Scientist: A phenylalanine on a target helix, touched by several binder side chains, is the landmark of this site. The target is an RNA-binding S4 domain-containing protein from Eubacteriales Family XIII. Incertae Sedis, and the binder is a nanobody, numbered sequentially along its chain.

Target: MDKQQLLSGRVSDLSRQCWNGDYLTHTNFLSASELADFFQMAGHQHSPGLSTFNGTPYVVYGGRSNFDRGIVFFLPSYMTASQLISDEASGQGEIQLVLAEPVNSKYADPLTHRDYLGAMMNLGIERNLIGDILVDSETGRACIFCTGEGSRVIAGELVQVKHTTIKCRIIPPDQCDIAESTRKITGTVASLRLDSILTTVWNMSRGKAQALIQGEKVTVNGRLITSSSFEPGENDRISVRGFGKFVFLGVEGSTRKGRLKVIISLFI

Starting nanobody: QLQLVESGGGLVQAGGSLRLSCTASGSAFTMGWFRQGPGKEREFVAYIISFINLTYYADSVKGRFTISRDNAKNTLYLQMNSLKSEDTAVYYCAASFAFSLFFDVWGKGTRVTVSS

A model of the two together, with the target as the first chain:
């Protein structure tokens, strides 16, 4: 049974349970590609009203205004979309926020999204318990959106990232004080190939970049791209599993020999 | 707070084309276009979930209108082709921080008039 069939079965069961029992049901956190699969299965209504899946109203929410990872909530008859979002943002629902920070910021490693995610994965925490992770590169502090179960495990077990001792506390999602940070990257490429752009962003070999793309690790605007020669458009958002995400800002100019000067906004 | 500003409206002859723009002060999970014709209720036109490039259209505009987004400029577009007199309306840009058809933020609108 492939990943899409497993998701289909799960959301069908959850929507039926909500409809039959008239109580809130929900998924764990879904990736952007899983959310795309869900929306394709759900379709949409062209008339005014709340979106439904098999007749059951739903809302997708990730705990913040512009999330990449989100939960599908199936709404009982007594709950409005606005009420759900308000409850979830204030910490009264299924989404919690873990604030993780170095105990001594003076001696902290420069910590990244990849460092925090890697540390949690090494603890055996399921990825679907974890939503967006926002890291302040200056302080090493992180806001980790997660399920209630995830928050208890992270707060109890995450004590070190790289060589830095970490302390954690659970706070309401609407108290998140870390915004996404970006770094401008410039480089030159012979052509606007996706593999060439990945080598520019993370300083990897072209063979590694090709392996990631062909290995289904790379999405562009949430869509899986497996062609190494894919040409990103201006402002395309590219995500690479295990590495991060960036926006391709476009071409700044070219050399007389036809090499292109590219500009990238990397999320850090 | 997120702000939305529409532009590109105007007077156009039936069969013509217009492109509407909506500049946003930040990002949202869902953005879309709605319209309100004279004496009518506000109705759905199109929306886009920008991070997964998923678009939806009202049946009345499918095949004639195209929604798109420039993520770096935070600008939403609506390309309107083969315009008809019934497309005459004030067009509103809207944004939501969760996927549902209730939108949290609305622009002030831009007027489109299609003459016969």
């Amino acid at each position: 049974m492939d990943k899409q069939q497993l998701l289909s079965g799960r959301v069908s069961d959850l929507s039926r349970q909500c409809w039959n029992g008239d109580y809130l049901t929900h998924t764990n956190f879904l990736s952007a590609s899983e959310l795309a699969d869900f929306f394709q299965m759900a379709g949409h209504q062209h008339s005014p009203g709340l979106s439904t899946f098999n007749g059951t109203p739903y809302v997708v929410y990730g705990g913040r205004s512009n999330f990449d990872r989100g939960i599908v909530f199936f709404l009982p008859s007594y709950m409005t979309a606005s009420q759900l979002i308000s409850d979830e943002a204030s910490g009264q629902g299924e989404i919690q926020l873990v604030l993780a920070e170095p105990v001594n910021s003076k001696y902290a490693d420069p910590l990244t999204h990849r460092d925090y995610l890697g540390a949690m994965m090494n603890l055996g925490i399921e990825r679907n318990l974890i939503g967006d992770i926002l890291v302040d590169s200056e302080t090493g502090r992180a806001c980790i959106f997660c399920t209630g179960e995830g928050s208890r495990v992270i707060a109890g077990e995450l004590v070190q990232v790289k060589h830095t001792t970490i302390k954690c506390r659970i706070i309401p999602p609407d108290q998140c004080d870390i915004a996404e940070s970006t770094r401008k990257i410039t480089g030159t490429v012979a052509s606007l190939r996706l593999d060439s752009i990945l080598t520019t962003v993370w300083n990897m070999s072209r063979g590694k970049a090709q392996a990631l793309i062909q290995g289904e690790k790379v999405t562009v605007n949430g869509r899986l791209i497996t062609s190494s020669s894919f040409e990103p458009g201006e402002n395309d958002r590219i995500s690479v599993r295990g590495f991060g995400k960036f926006v391709f800002l476009g071409v700044e100019g070219s050399t007389r020999k036809g090499r292109l000067k590219v500009i990238i906004s990397l999320f850090i | 707070q997120l702000q939305l500003v529409e532009s590109g409206g105007g007077l156009v002859q039936a069969g013509g084309s217009l492109r509407l723009s909506c500049t946003a002060s930040g990002s949202a999970f869902t953005m879309g276009w709605f319209r309100q014709g004279p004496g009518k209720e506000r109705e759905f036109v199109a929306y886009i979930i920008s991070f997964i490039n998923l678009t939806y259209y009202a049946d009345s505009v499918k095949g004639r209108f195209t929604i798109s987004r420039d993520n770096a400029k935070n600008t939403l577009y609506l390309q309107m082709n083969s315009l008809k007199s019934e497309d005459t309306a004030v067009y509103y840009c809207a944004a939501s921080f969760a996927f549902s058809l209730f939108f949290d933020v609305w622009g002030k609108g831009t007027r489109v008039t299609v003459s016969s």

Colleague: That is target F39, and binder F29, I49, I52, L54 and F99 gather around it. Nearby lies a polar target patch formed by N66, D68 and R237. Every structure and binding effect we discuss is computed, not measured.

Scientist: Call the best design at each round the parent. Would F29L be expected to raise or lower binding relative to it?

Colleague: Lower it, most likely. Binder F29 rests against target F39 and F67, and a smaller, nonaromatic leucine may fit those rings less well. That is an inference, because the variant cannot be placed reliably on the target.

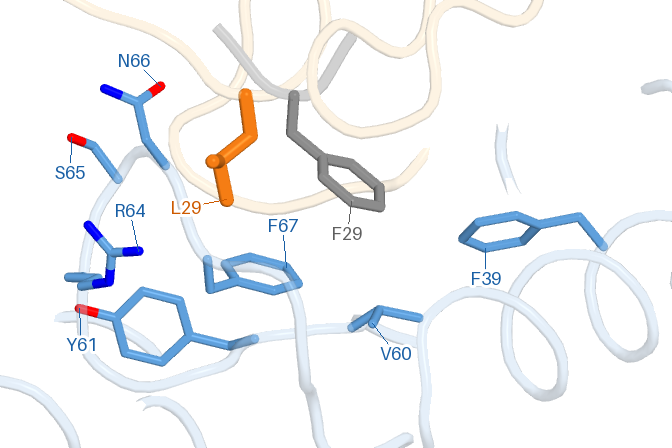
F29L is shown near target F39 and F67, with the old side chain gray, the new one orange and target residues blue. The close-ups each come from a single predicted structure, whose polar contacts are dashed; the text goes by what most predictions agree on, which may be fewer bonds.

Scientist: Tighter or looser binding after F29V/F99N?

Colleague: Looser, by prediction. Both binder phenylalanines touch target F39, and F99 also meets target Y58 and pairs its backbone with target V60. Removing both rings plausibly strips away hydrophobic contact, but the new arrangement is uncertain and neither change can be blamed alone.

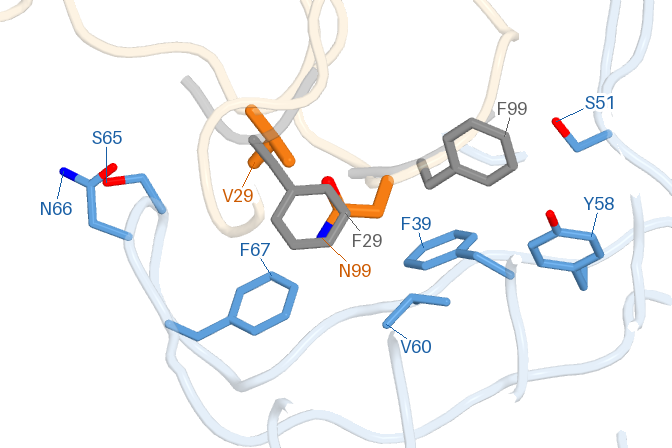
F29V/F99N is shown with target F39, Y58, V60 and F67.

Scientist: Can the Y47T variant out-bind the parent?

Colleague: No, it is predicted to fall short. Binder Y47 only grazes target H44, and the variant has no dependable bound model, so the contacts don't explain the loss. The tyrosine might support neighboring parts of the nanobody.

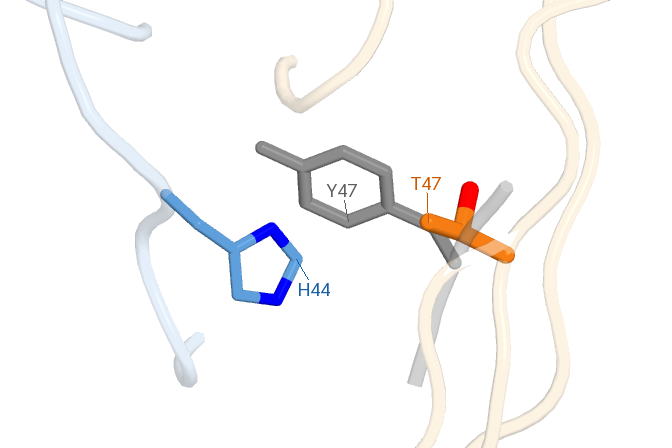
Y47T is shown beside target H44.

Scientist: Would N53F/Y56R help or hurt the interaction?

Colleague: Hurt, in the prediction, so the start remains the parent. Binder N53 brushes target N221, while binder Y56 lies against target H44. A flexible, charged arginine may replace that ring poorly, though the changes come together and their new contacts are unresolved.

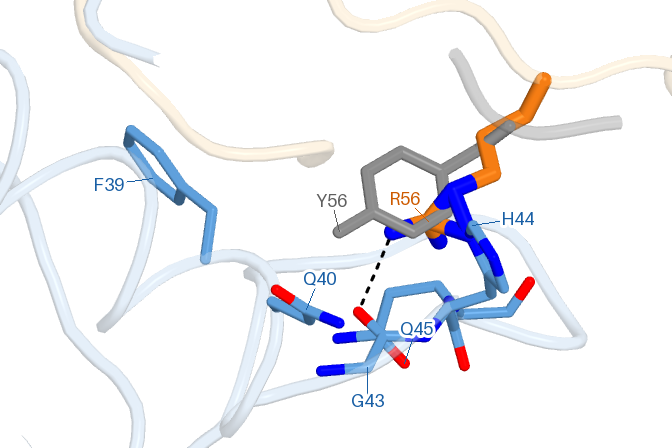
Y56R is shown near target G43, H44 and Q45.

Scientist: If we make F51N, do we lose affinity?

Colleague: No, we gain a great deal of predicted affinity, and this becomes the parent. The phenylalanine simply leans on target R237. Asparagine keeps that contact and hydrogen-bonds to target N66, D68 and R237, plus the backbone of F67. An amide can both donate and accept hydrogen bonds, which probably suits this polar patch much better than a hydrophobic ring. Elsewhere, binder Y56 gains a hydrogen bond to target H46, and binder L101 loses its packing against target G49.

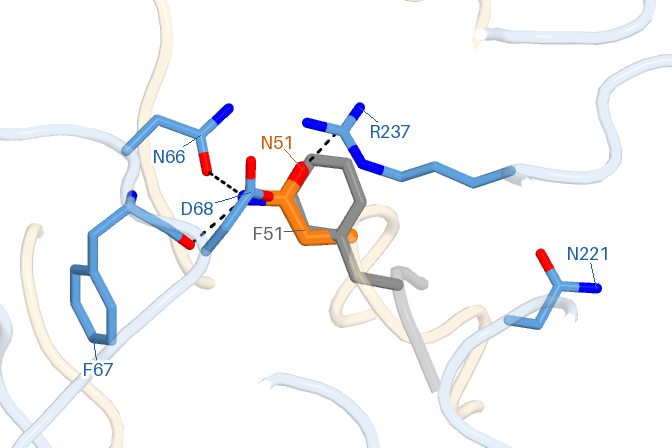
F51N is shown among target N66, F67, D68 and R237.

Scientist: Relative to this parent, would I52F be expected to raise or lower binding?

Colleague: Raise it, most likely, and it carries forward. Binder I52 touches A32, A36 and F39 along the target helix. Phenylalanine keeps those and reaches target L35 and G222 too. The small alanines presumably leave room for a broad ring to cover more nonpolar surface. Binder N71 also gains a backbone hydrogen bond with target N235, and binder F102 meets target S82. Against that, binder N53 eases off target N221, and Y56 loses its new hydrogen bond.

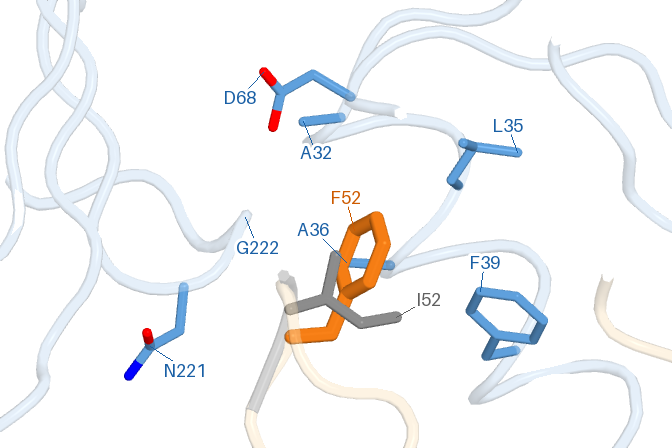
I52F is shown with target A32, L35, A36, F39 and G222.

Scientist: Tighter or looser after L54I/L101D?

Colleague: Tighter, as modelled, so both changes join the parent. Binder position 54 touches target F39 with either side chain. At binder 101, a backbone hydrogen bond to target G49 gives way to packing against G49 and L50. Aspartate may suit a partly exposed loop better than leucine, although no salt bridge appears. Binder N71 adds a hydrogen bond to target N235 and contact with V247, while binder F99 reaches target S51. We can't tell which change deserves the credit.

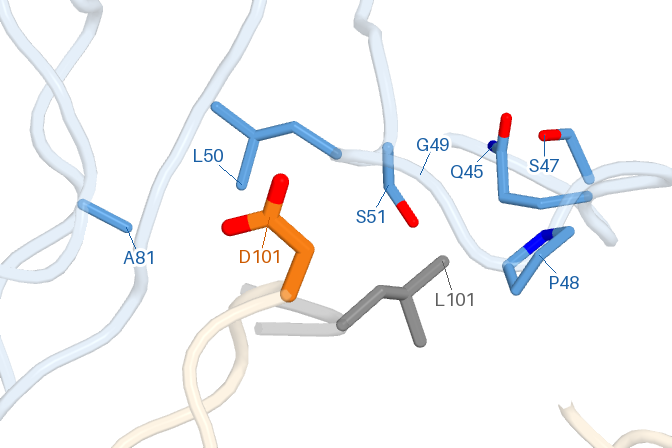
L101D is shown beside target P48, G49, L50 and S51.

Scientist: Can the A98V variant out-bind that parent?

Colleague: No, its computed binding falls short, and alanine stays. Binder A98 sits against target Y61 and I85. Valine keeps both and adds target V59, but neighboring binder F99 loses touch with target S51. The branched side chain may crowd a snug spot and nudge the loop, so an added contact need not be a gain.

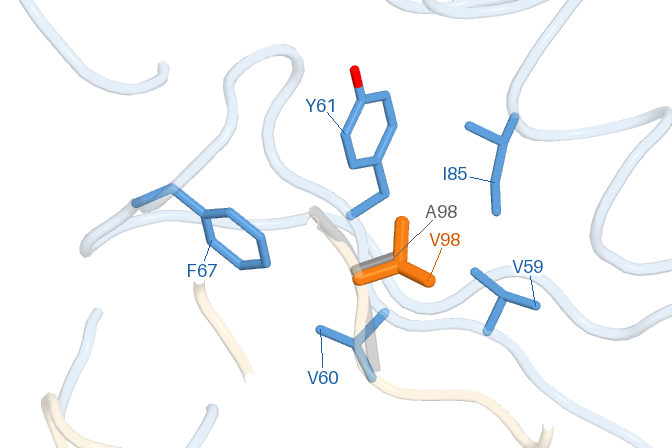
A98V is shown with target V59, Y61 and I85.

Scientist: Would F52L help or hurt?

Colleague: Neither, really, in the prediction, so the parent keeps F52. Leucine covers the same target helix residues, A32, L35, A36 and F39, and gives up G222. Both side chains reach L35, which the earlier isoleucine does not, suggesting that hydrophobic reach and shape matter more here than aromaticity.

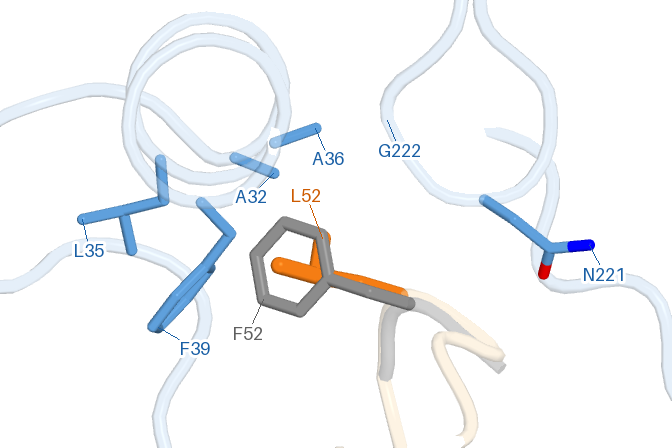
F52L is shown against target A32, L35, A36 and F39.

Scientist: If we make A28P, do we lose affinity?

Colleague: No, predicted affinity is kept, though a tie leaves the parent in place. Either residue only skims target S65 and N66. Binder S27 shifts its backbone hydrogen bond from target S65 to N66, and binder N51 loses its bond to target D68. The loop seems to tolerate proline's rigidity without profiting from it.

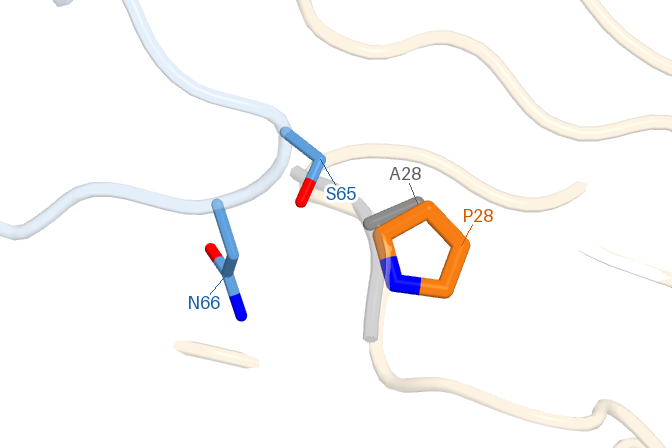
A28P is shown beside target S65 and N66.

Scientist: Would S27H be expected to raise or lower binding?

Colleague: Neither; it would likely leave binding unchanged, and serine stays. The backbone hydrogen bond with target S65 survives, while packing against target N66 goes, as does that of binder Y56 against target H46. A contact made through the backbone may depend little on which side chain is present.

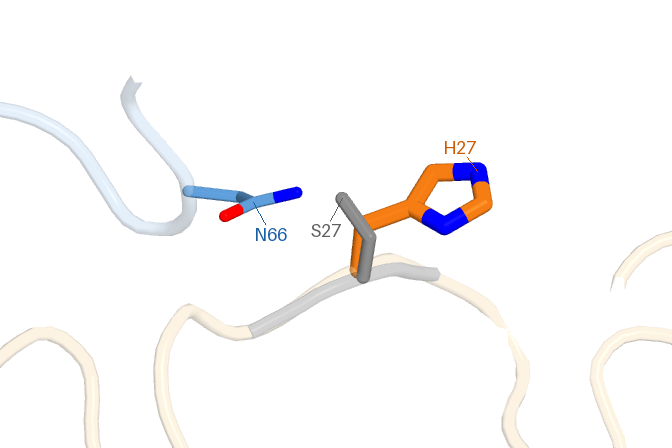
S27H is shown next to target N66.

Scientist: Tighter or looser after I49L/F102Y?

Colleague: Neither, really, as computed, so the pair is not carried forward. Binder position 49 still touches target F39, and binder 102 still touches target S82, with no hydrogen bond to the target from the added hydroxyl. Binder N51 loses its bond to target D68, and binder F52 its contact with target G222. Together, these conservative swaps appear to preserve the packing that counts.

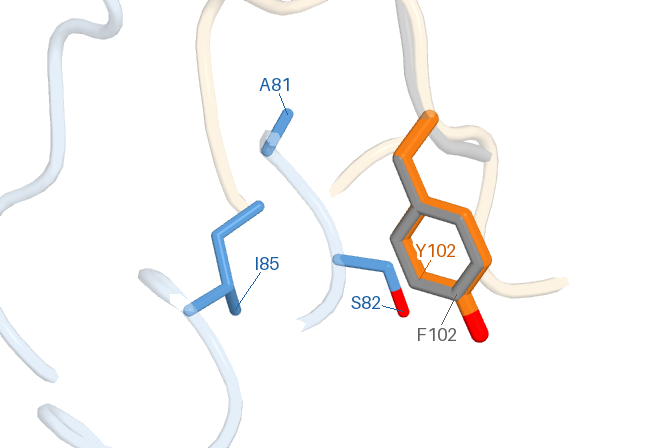
F102Y is shown with target A81, S82 and I85.

Scientist: Can N53F on its own out-bind the parent?

Colleague: No, it is predicted to tie, and the parent stands. Where asparagine hardly reaches target N221, phenylalanine lies against both N221 and N235. That may be offset by binder R69 and N71 losing hydrogen bonds with target N235, and binder Y56 losing packing against target H46. The tie hints that Y56R is the costly half of the earlier pair, though the parent differs.

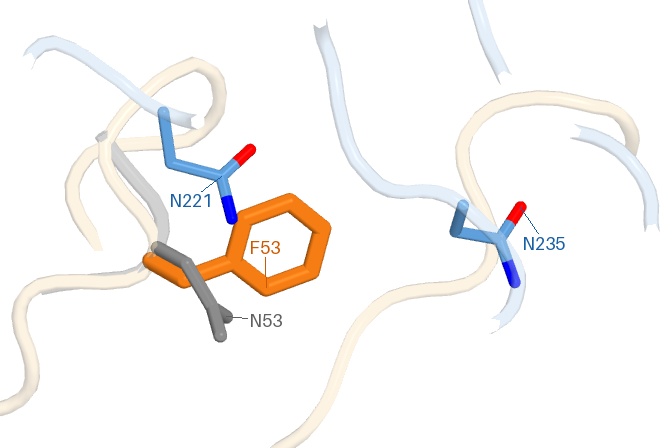
N53F is shown with target N221 and N235.

Scientist: Would N51M/F99W help or hurt?

Colleague: Hurt, according to the prediction. Methionine touches target A32, L35, F67 and D68 but gives up the asparagine's hydrogen-bond network. Tryptophan keeps the contacts with target F39, Y58 and V60 and hydrogen-bonds to target S51. Some contacts appear elsewhere, but binder I49 leaves target F39, and binder F52 leaves target A32 and G222. The lost polar network is the likelier cause, although this round doesn't separate the changes.

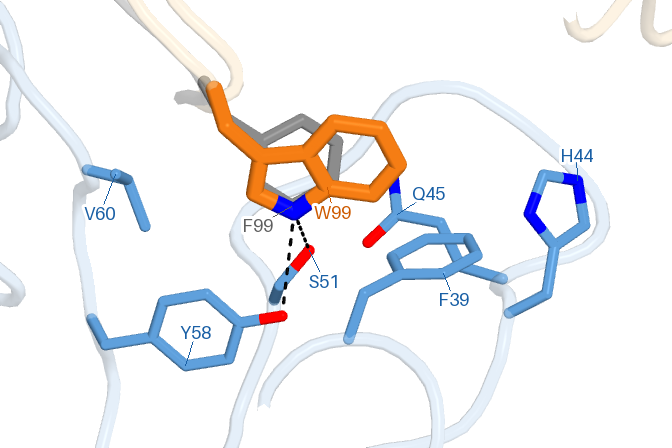
F99W is shown with target F39, S51, Y58 and V60.

Scientist: Which design comes out best overall?

Colleague: The one carrying F51N/I52F/L54I/L101D. It has a confidently modelled interface and is predicted to bind far better than the start.

Its sequence: QLQLVESGGGLVQAGGSLRLSCTASGSAFTMGWFRQGPGKEREFVAYIISNFNITYYADSVKGRFTISRDNAKNTLYLQMNSLKSEDTAVYYCAASFAFSDFFDVWGKGTRVTVSS

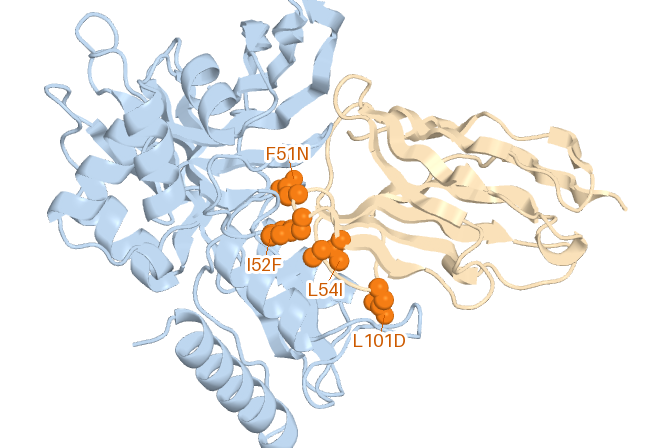
The final complex is shown with the target pale blue, the binder pale orange and side chains that differ from the start as orange spheres.

Scientist: So what does this target want from a binder?

Colleague: The predictions favor hydrophobic cover around target F39 and a polar partner for target N66, D68 and R237. The clearest preference is for asparagine at binder 51, where a small amide can bond across that patch. Next to it, binder 52 does well with phenylalanine or leucine along the target helix. Rings at binder 29 and 99 and aliphatic residues at 49 and 54 complete the cluster around target F39.

They also favor keeping binder Y47, probably Y56, and a small residue at 98, while I54 and D101 are supported only as a pair. Binder 27, 28 and 53 tolerate the changes tried, as do 49 and 102 together, without gain. The predictions argue against putting a hydrophobic residue at 51, shrinking the side chains at 29 or 47, or adding bulk at 98.